Fitting a nanobody to a DUF4398 domain

An arginine stands out on the surface we are looking at, a long, positively charged side chain on a mostly helical face rich in polar groups. It belongs to our target, a DUF4398 domain-containing protein from Marinobacter sp. Every structure you will hear about is modelled, and every effect on binding is a computer's judgment of that model, with nothing measured.

Here is the target: MIKHKSMLYTAGITGIALSIGGCASPGERPDSDLQSAEASLQQAVAADAREYEPVLLNNAQNKVADAKSLIEREKYTEAERLLEQAAVDAQLAGARADTAKARQAVEEINSNIESLRKQMNQDQ

And here is the starting nanobody: QVQLVESGGGLVQAGGSLRLSCAASGITVSDYYMAWYRQDPGKQRALVARINEKGSTKYDDSVKGRFTISRDNAKNTVHLQMNSLKPEDTAVYYCNAESDSELRSYWGQGTQVTVSS

Backbone model:
Amino acid sequence: MIKHKSMLYTAGITGIALSIGGCASPGERPDSDLQSAEASLQQAVAADAREYEPVLLNNAQNKVADAKSLIEREKYTEAERLLEQAAVDAQLAGARADTAKARQAVEEINSNIESLRKQMNQDQ
Amino acid sequence: QVQLVESGGGLVQAGGSLRLSCAASGITVSDYYMAWYRQDPGKQRALVARINEKGSTKYDDSVKGRFTISRDNAKNTVHLQMNSLKPEDTAVYYCNAESDSELRSYWGQGTQVTVSS
Repeated sequence: MIKHKSMLYTAGITGIALSIGGCASPGERPDSDLQSAEASLQQAVAADAREYEPVLLNNAQNKVADAKSLIEREKYTEAERLLEQAAVDAQLAGARADTAKARQAVEEINSNIESLRKQMNQDQ
Repeated sequence: QVQLVESGGGLVQAGGSLRLSCAASGITVSDYYMAWYRQDPGKQRALVARINEKGSTKYDDSVKGRFTISRDNAKNTVHLQMNSLKPEDTAVYYCNAESDSELRSYWGQGTQVTVSS
């Protein structure tokens, strides 16, 4: 009773291990990442990133547009990665814009103090 | 393929004028927010002037009354008329195009403006 096709089954098991490689998977459609990246862009624009961090804002916009093209071509893993980068760029643009506005407000306060100091010195 | 090409920069004495031009190809300037930004060494690009699709303009406070942004749809160009120039206006000036609906934006290579005392 020669029932052992173990060499053929072993090759089949080895072939299963080779098929575990994920390089052929297109990934899942990244709808939530798209919504998150677009929301981050809206928040950056609301924080005046167009005025204070235009390069980062524009990079994020272009990444979202590129990711939408990848989604249309069903390249979901690449689109997801690009959307994550876009969200980070947009969030950074908004945060830096807020920092720039705060620095500008401090500079205005310091300028007002200096004007008062000059006026006090002129009274002498 | 979209391209923005700035021209009109150079050296000018304080109180003088320059006219910057931005020639666009691959886009229609009336469909975009068109803008001029400036960059000082080690700093971020700062908005100088912007004109939207409807022709509405916005200016940085430091250039109001001295600079005018305009659009020539027939030539597909955007201009920045710079009058009463000051040494602090010295910078590299960039043309920018931005579309919110397409989420697309483009930058020119920049043109140097130098204002001497």

We number straight along each chain, without an antibody numbering scheme. Our arginine is target R50, and it forms salt bridges with E98 and D100 in the binder's CDR3. The rest of that loop lies along the target helix bearing N58, Q61 and A65, while binder framework residues Y37, R45 and W107 cover target P54 and V55. Mutations are always in the binder, and each mutant is built on the running best and compared with it.

We begin with R104V+S105D. Binder R104 rests on target A65 and forms a salt bridge with D66, while S105 hydrogen-bonds to target N58 and N62. This mutant is predicted to bind far worse, and the model cannot place it reliably. Valine cannot pair with D66, and aspartate brings a charge into close quarters, so either could be responsible.

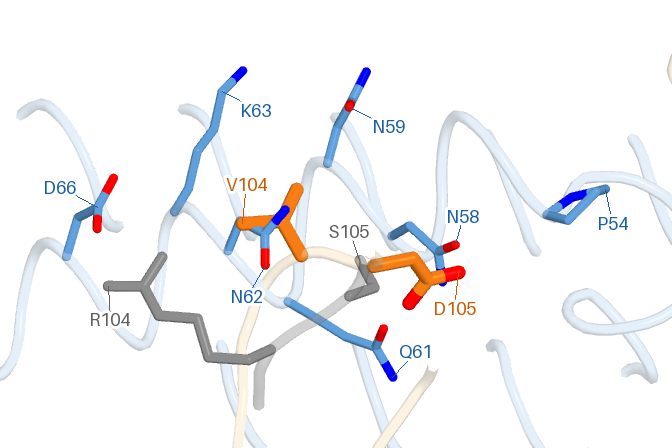
R104V+S105D laid onto the earlier pose near target N58, N62 and D66, with old side chains gray, new ones orange and target residues blue. Only one of the repeated predictions is pictured each time, with dashes for its possible hydrogen bonds; some don't hold up in repeat predictions, and the text doesn't count them.

Next is E102L+R104Y+S105P, which changes the same pair along with binder E102, a residue that only grazes target A65. Predicted binding falls sharply, and no convincing pose emerges. The positive charge at 104 is gone again, and proline has no backbone NH to offer, which may disrupt the backbone hydrogen bond to target N62.

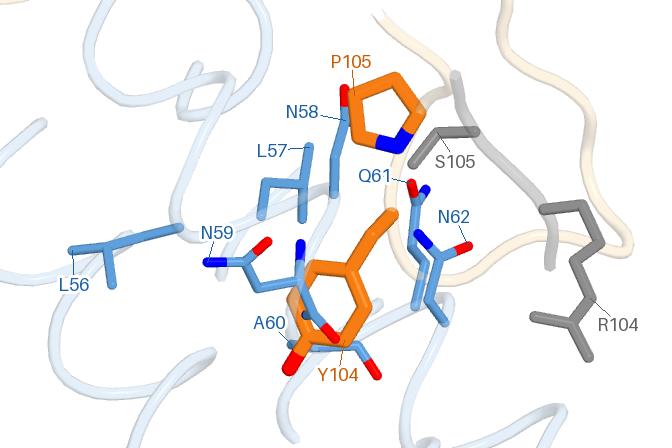
R104Y and S105P laid onto the earlier pose beside target N58, Q61 and N62.

Now take E53P+T57I+S105A. Binder E53 and T57, in CDR2, have no lasting contact with the target, and S105 is the serine against target N58 and N62. The mutant is predicted to bind better and becomes the running best. A105 still sits against N58 and keeps the backbone hydrogen bond to N62, so the serine hydroxyl seems dispensable. P53 and I57 stay clear of the target. The contacts do not explain the gain, and we cannot assign it to any one mutation.

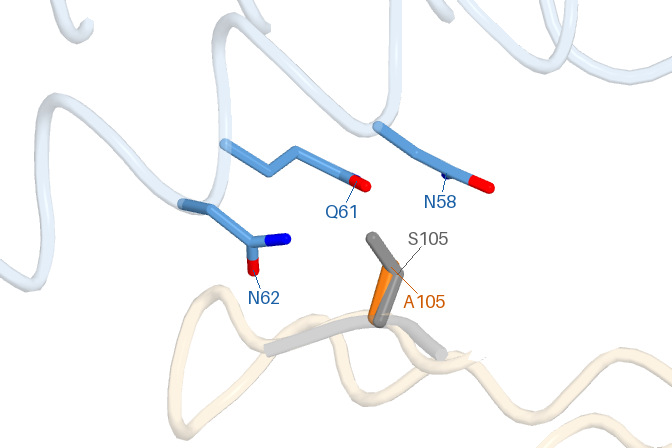
S105A with target N58, Q61 and N62.

On that design we try E98R+L103F+R104L. Binder E98 pairs with target R50 and hydrogen-bonds to N58 and Q61, L103 leans on target L41 and V64, and R104 reaches D66. The prediction is for much worse binding, with no dependable pose. An arginine at 98 would face the target's own arginine, and the D66 salt bridge is removed too, so we have more than one suspect.

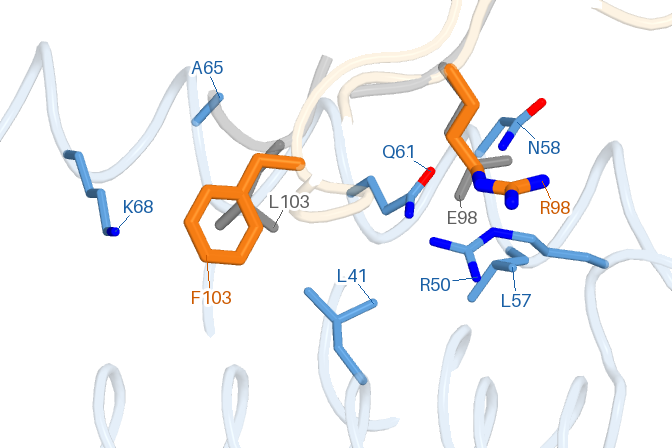
E98R and L103F laid onto the earlier pose near target L41, R50 and Q61.

L103N+R104P replaces the leucine on target L41 and V64 and the arginine on A65 and D66. This mutant, too, is expected to bind far worse, and its placement is uncertain. Asparagine is probably a poor partner for those greasy side chains, while proline removes the charge and restricts the loop's backbone.

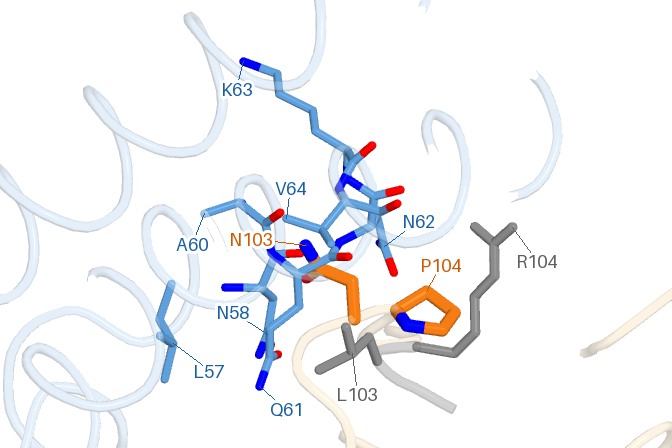
L103N+R104P laid onto the earlier pose beside target Q61, N62 and V64.

Then comes L103Y alone, changing just the leucine that touches target L41 and V64. Predicted binding improves, and this is our new running best. The tyrosine keeps those contacts, spreads onto target E38, Q61, A65 and K68, and hydrogen-bonds to E38. Here we can credit a single mutation. The likely reason is that the ring fills a broad hydrophobic patch while its hydroxyl finds a partner at the polar rim.

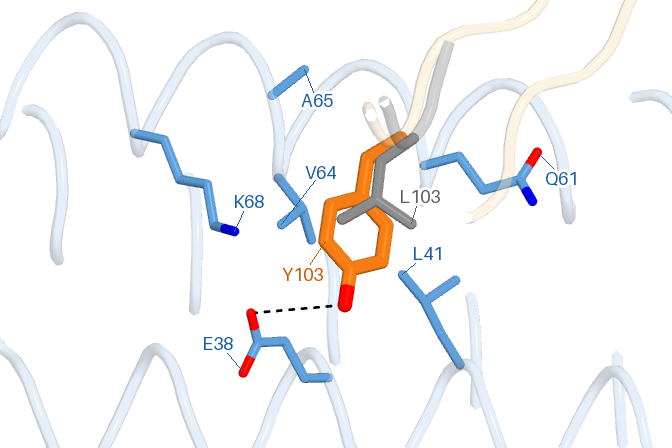
L103Y among target E38, L41, Q61, V64, A65 and K68.

In Y33W+R104M, we change a binder CDR1 tyrosine that brushes target R50, together with the arginine that pairs with target D66. The model predicts far worse binding and settles on no trustworthy pose. Methionine has much of arginine's length but none of its charge, which could explain the loss, although the bulkier tryptophan may contribute.

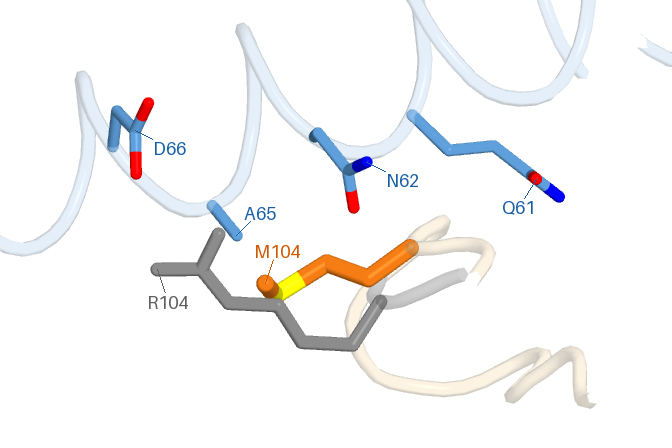
R104M laid onto the earlier pose near target N62, A65 and D66.

Consider R50F+E98D+R104M. The binder has an R50 of its own, in CDR2, which now only skims the target's R50. Binder E98 forms a salt bridge with that target arginine, and R104 forms one with D66. We get a large drop in predicted binding and no reliable pose. Aspartate keeps the charge at 98 with a shorter reach, but R104M is also present, so we learn little about the other mutations.

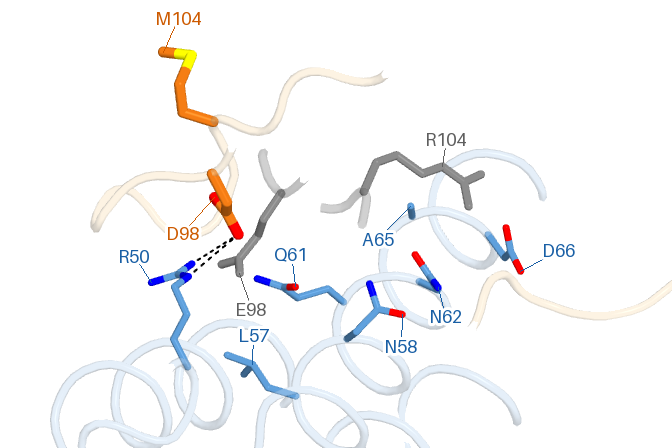
E98D and R104M with target R50, Q61, A65 and D66.

With R104F, the arginine on target A65 and D66 is the only thing we change. The mutant is predicted to bind far worse, and again the model cannot position it with confidence. So replacing this one residue can be enough. A phenyl ring might cover A65, but it offers nothing to a carboxylate, which suggests that arginine's charged tip matters.

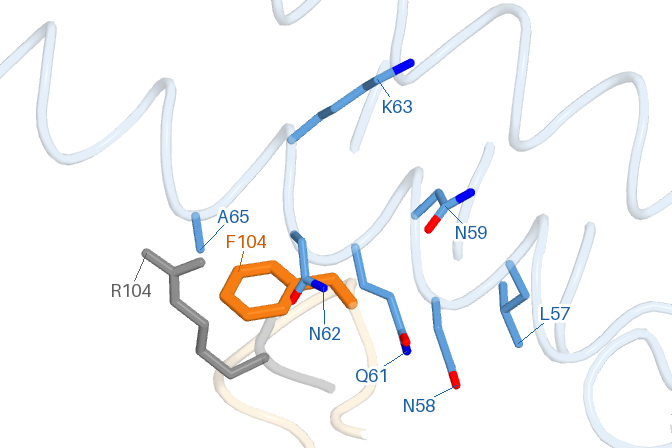
R104F laid onto the earlier pose near target Q61, N62 and A65.

We turn to Y33I+E98A. Binder Y33 is at the fringe of target R50, whereas E98 has its salt bridge to R50 and its hydrogen bonds to N58 and Q61. Binding is predicted to be better, and the pair joins the running best. I33 and A98 touch the target only lightly, but binder D100 keeps its own salt bridge to R50 and gains a hydrogen bond to Q61. Perhaps one acid serves this spot well enough, and a second is costly to bury. The mutations arrive together, so neither gets the credit alone.

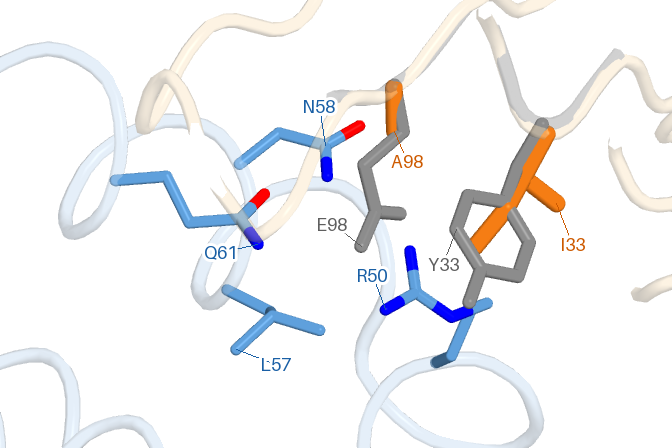
Y33I+E98A with target R50, N58 and Q61.

D100F+A105L replaces that aspartate on target R50 and Q61, and also the alanine tucked against N58 and N62. Predicted binding is much worse, with no credible pose, even though binder R104 is intact. Target R50 may miss its remaining acidic partner, or leucine may be too large for a place that accepts serine and alanine.

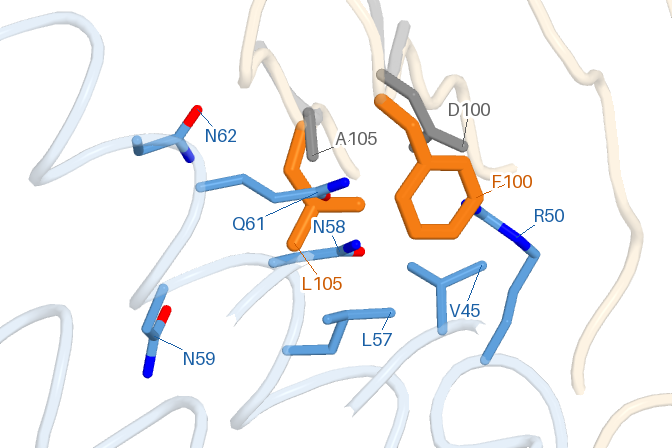
D100F+A105L laid onto the earlier pose near target R50, N58, Q61 and N62.

Next we have I33R+Y103W+R104K. Binder I33 lightly touches target R50, Y103 spans the patch from E38 to K68, and R104 pairs with D66. This combination is predicted to bind far worse. R33 presses against target R50, positive against positive. W103 touches target L41, Q42 and Q61 but has no hydrogen bond to E38. K104 still lies on A65 yet makes no salt bridge, hinting that arginine's reach and shape count as well as its charge.

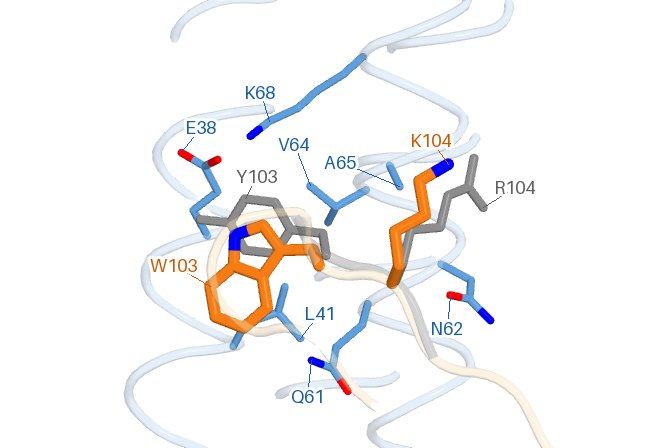
Y103W and R104K with target E38, L41, Q61, A65 and D66's neighbor N62.

In K58Y+A98W+R104A, we alter binder K58, which forms a salt bridge with target E51, along with A98, just within reach of target R50, N58 and Q61, and R104 on A65 and D66. The computed result is far worse binding. The nanobody docks differently, with W98 on target V55 and L56, Y58 grazing N62 and A104 grazing R96. Removing those salt bridges while adding bulk at 98 plausibly undoes the earlier arrangement.

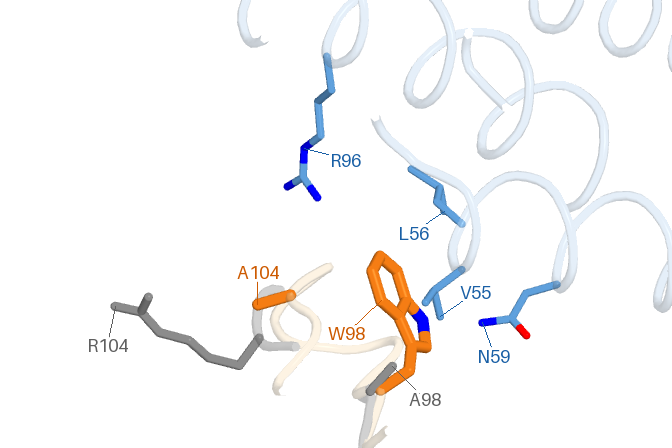
A98W and R104A near target V55, L56 and R96, with the old binder laid onto the new pose.

I33H+Y103R+R104S changes the isoleucine beside target R50, the tyrosine on the L41 patch and the arginine at D66. Here the binder is expected to hold on much more weakly. It adopts another pose, with H33 against target R73, R103 near the like charge of target R81, and S104 making no consistent contact. Without the ring at 103 or the salt bridge at 104, CDR3 seems to lose its hold on the original site.

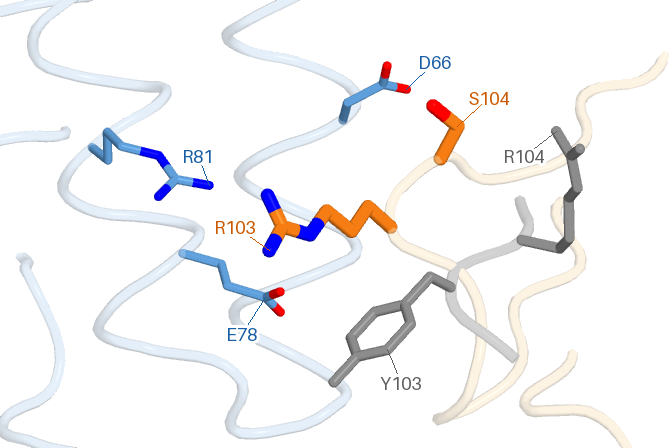
Y103R and R104S near target D66, E78 and R81, with the old binder laid onto the new pose.

I33W+Y103M+R104K revisits those positions, whose residues face target R50, the L41 patch and D66, respectively. Once more, predicted binding drops a long way. The pose shifts, leaving W33 on target R50, M103 on L41 and Q42, and K104 just brushing Q61. Binder D100 picks up target V45 but loses its hydrogen bond to Q61. Binder Y37 loses its bond to the target R50 backbone, and R45 leaves V55. It appears that a disturbance in the loops can spread to the framework contacts.

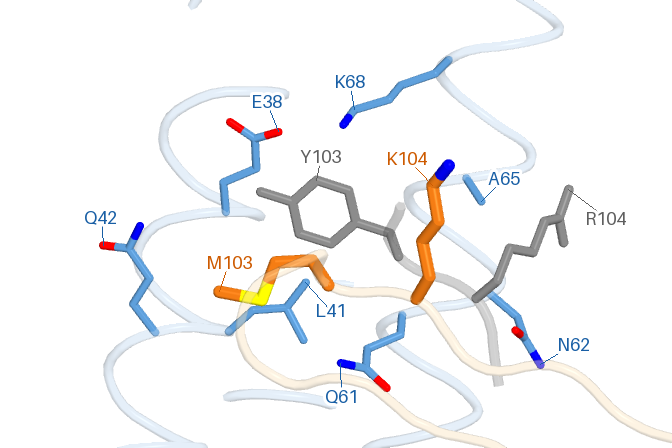
Y103M and R104K with target E38, L41, Q42, Q61 and A65.

Now N52D, at a binder CDR2 asparagine with no regular target contact. Predicted binding is essentially unchanged, and the running best stays as it is. The aspartate does not engage the target either, so its charge probably has little to act on.

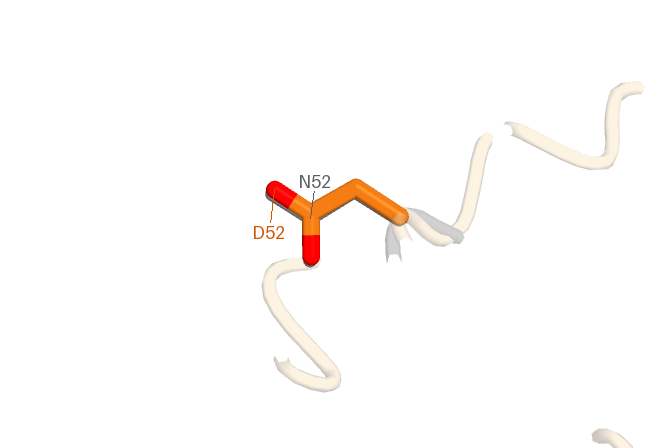
N52D, with no target residue close enough to be drawn.

The best design overall therefore carries Y33I+E53P+T57I+E98A+L103Y+S105A. It is predicted to bind far better than the starting nanobody, and the model is confident of its interface.

Its sequence is: QVQLVESGGGLVQAGGSLRLSCAASGITVSDYIMAWYRQDPGKQRALVARINPKGSIKYDDSVKGRFTISRDNAKNTVHLQMNSLKPEDTAVYYCNAASDSEYRAYWGQGTQVTVSS

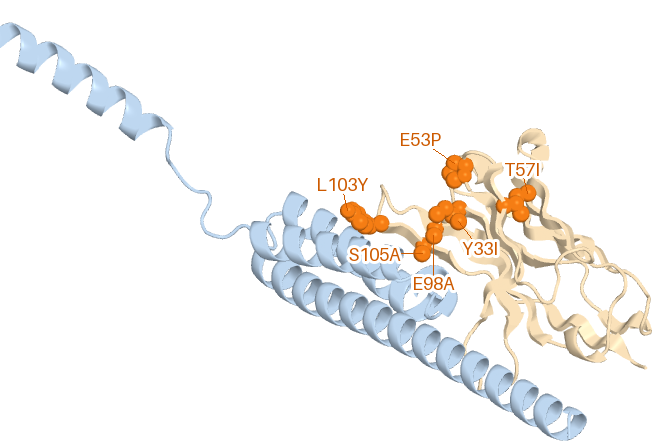
The final complex, with the target pale blue, the binder pale orange and the side chains that differ from the start as orange spheres.

So what does this target want? The predictions favor an arginine at binder 104, lying over target A65 and pairing with D66. Every mutant that replaces it is predicted to bind far worse, even with lysine, though only phenylalanine is tested alone. At 103 they favor tyrosine, with its ring on target L41 and V64 and its hydroxyl at E38. They also favor small residues at 98 and 105 and an aspartate at 100 for target R50 and Q61, although that evidence comes from combined mutations.

Around this core, the modelled interface keeps binder K58 paired with target E51, N96 bonded to target N58, and framework Y37, R45 and W107 over the target's R50 backbone, P54, V55 and N58. The predictions argue most clearly against giving up R104. More tentatively, they argue against adding positive charge beside target R50, or putting bulk, charge or proline at binder 105.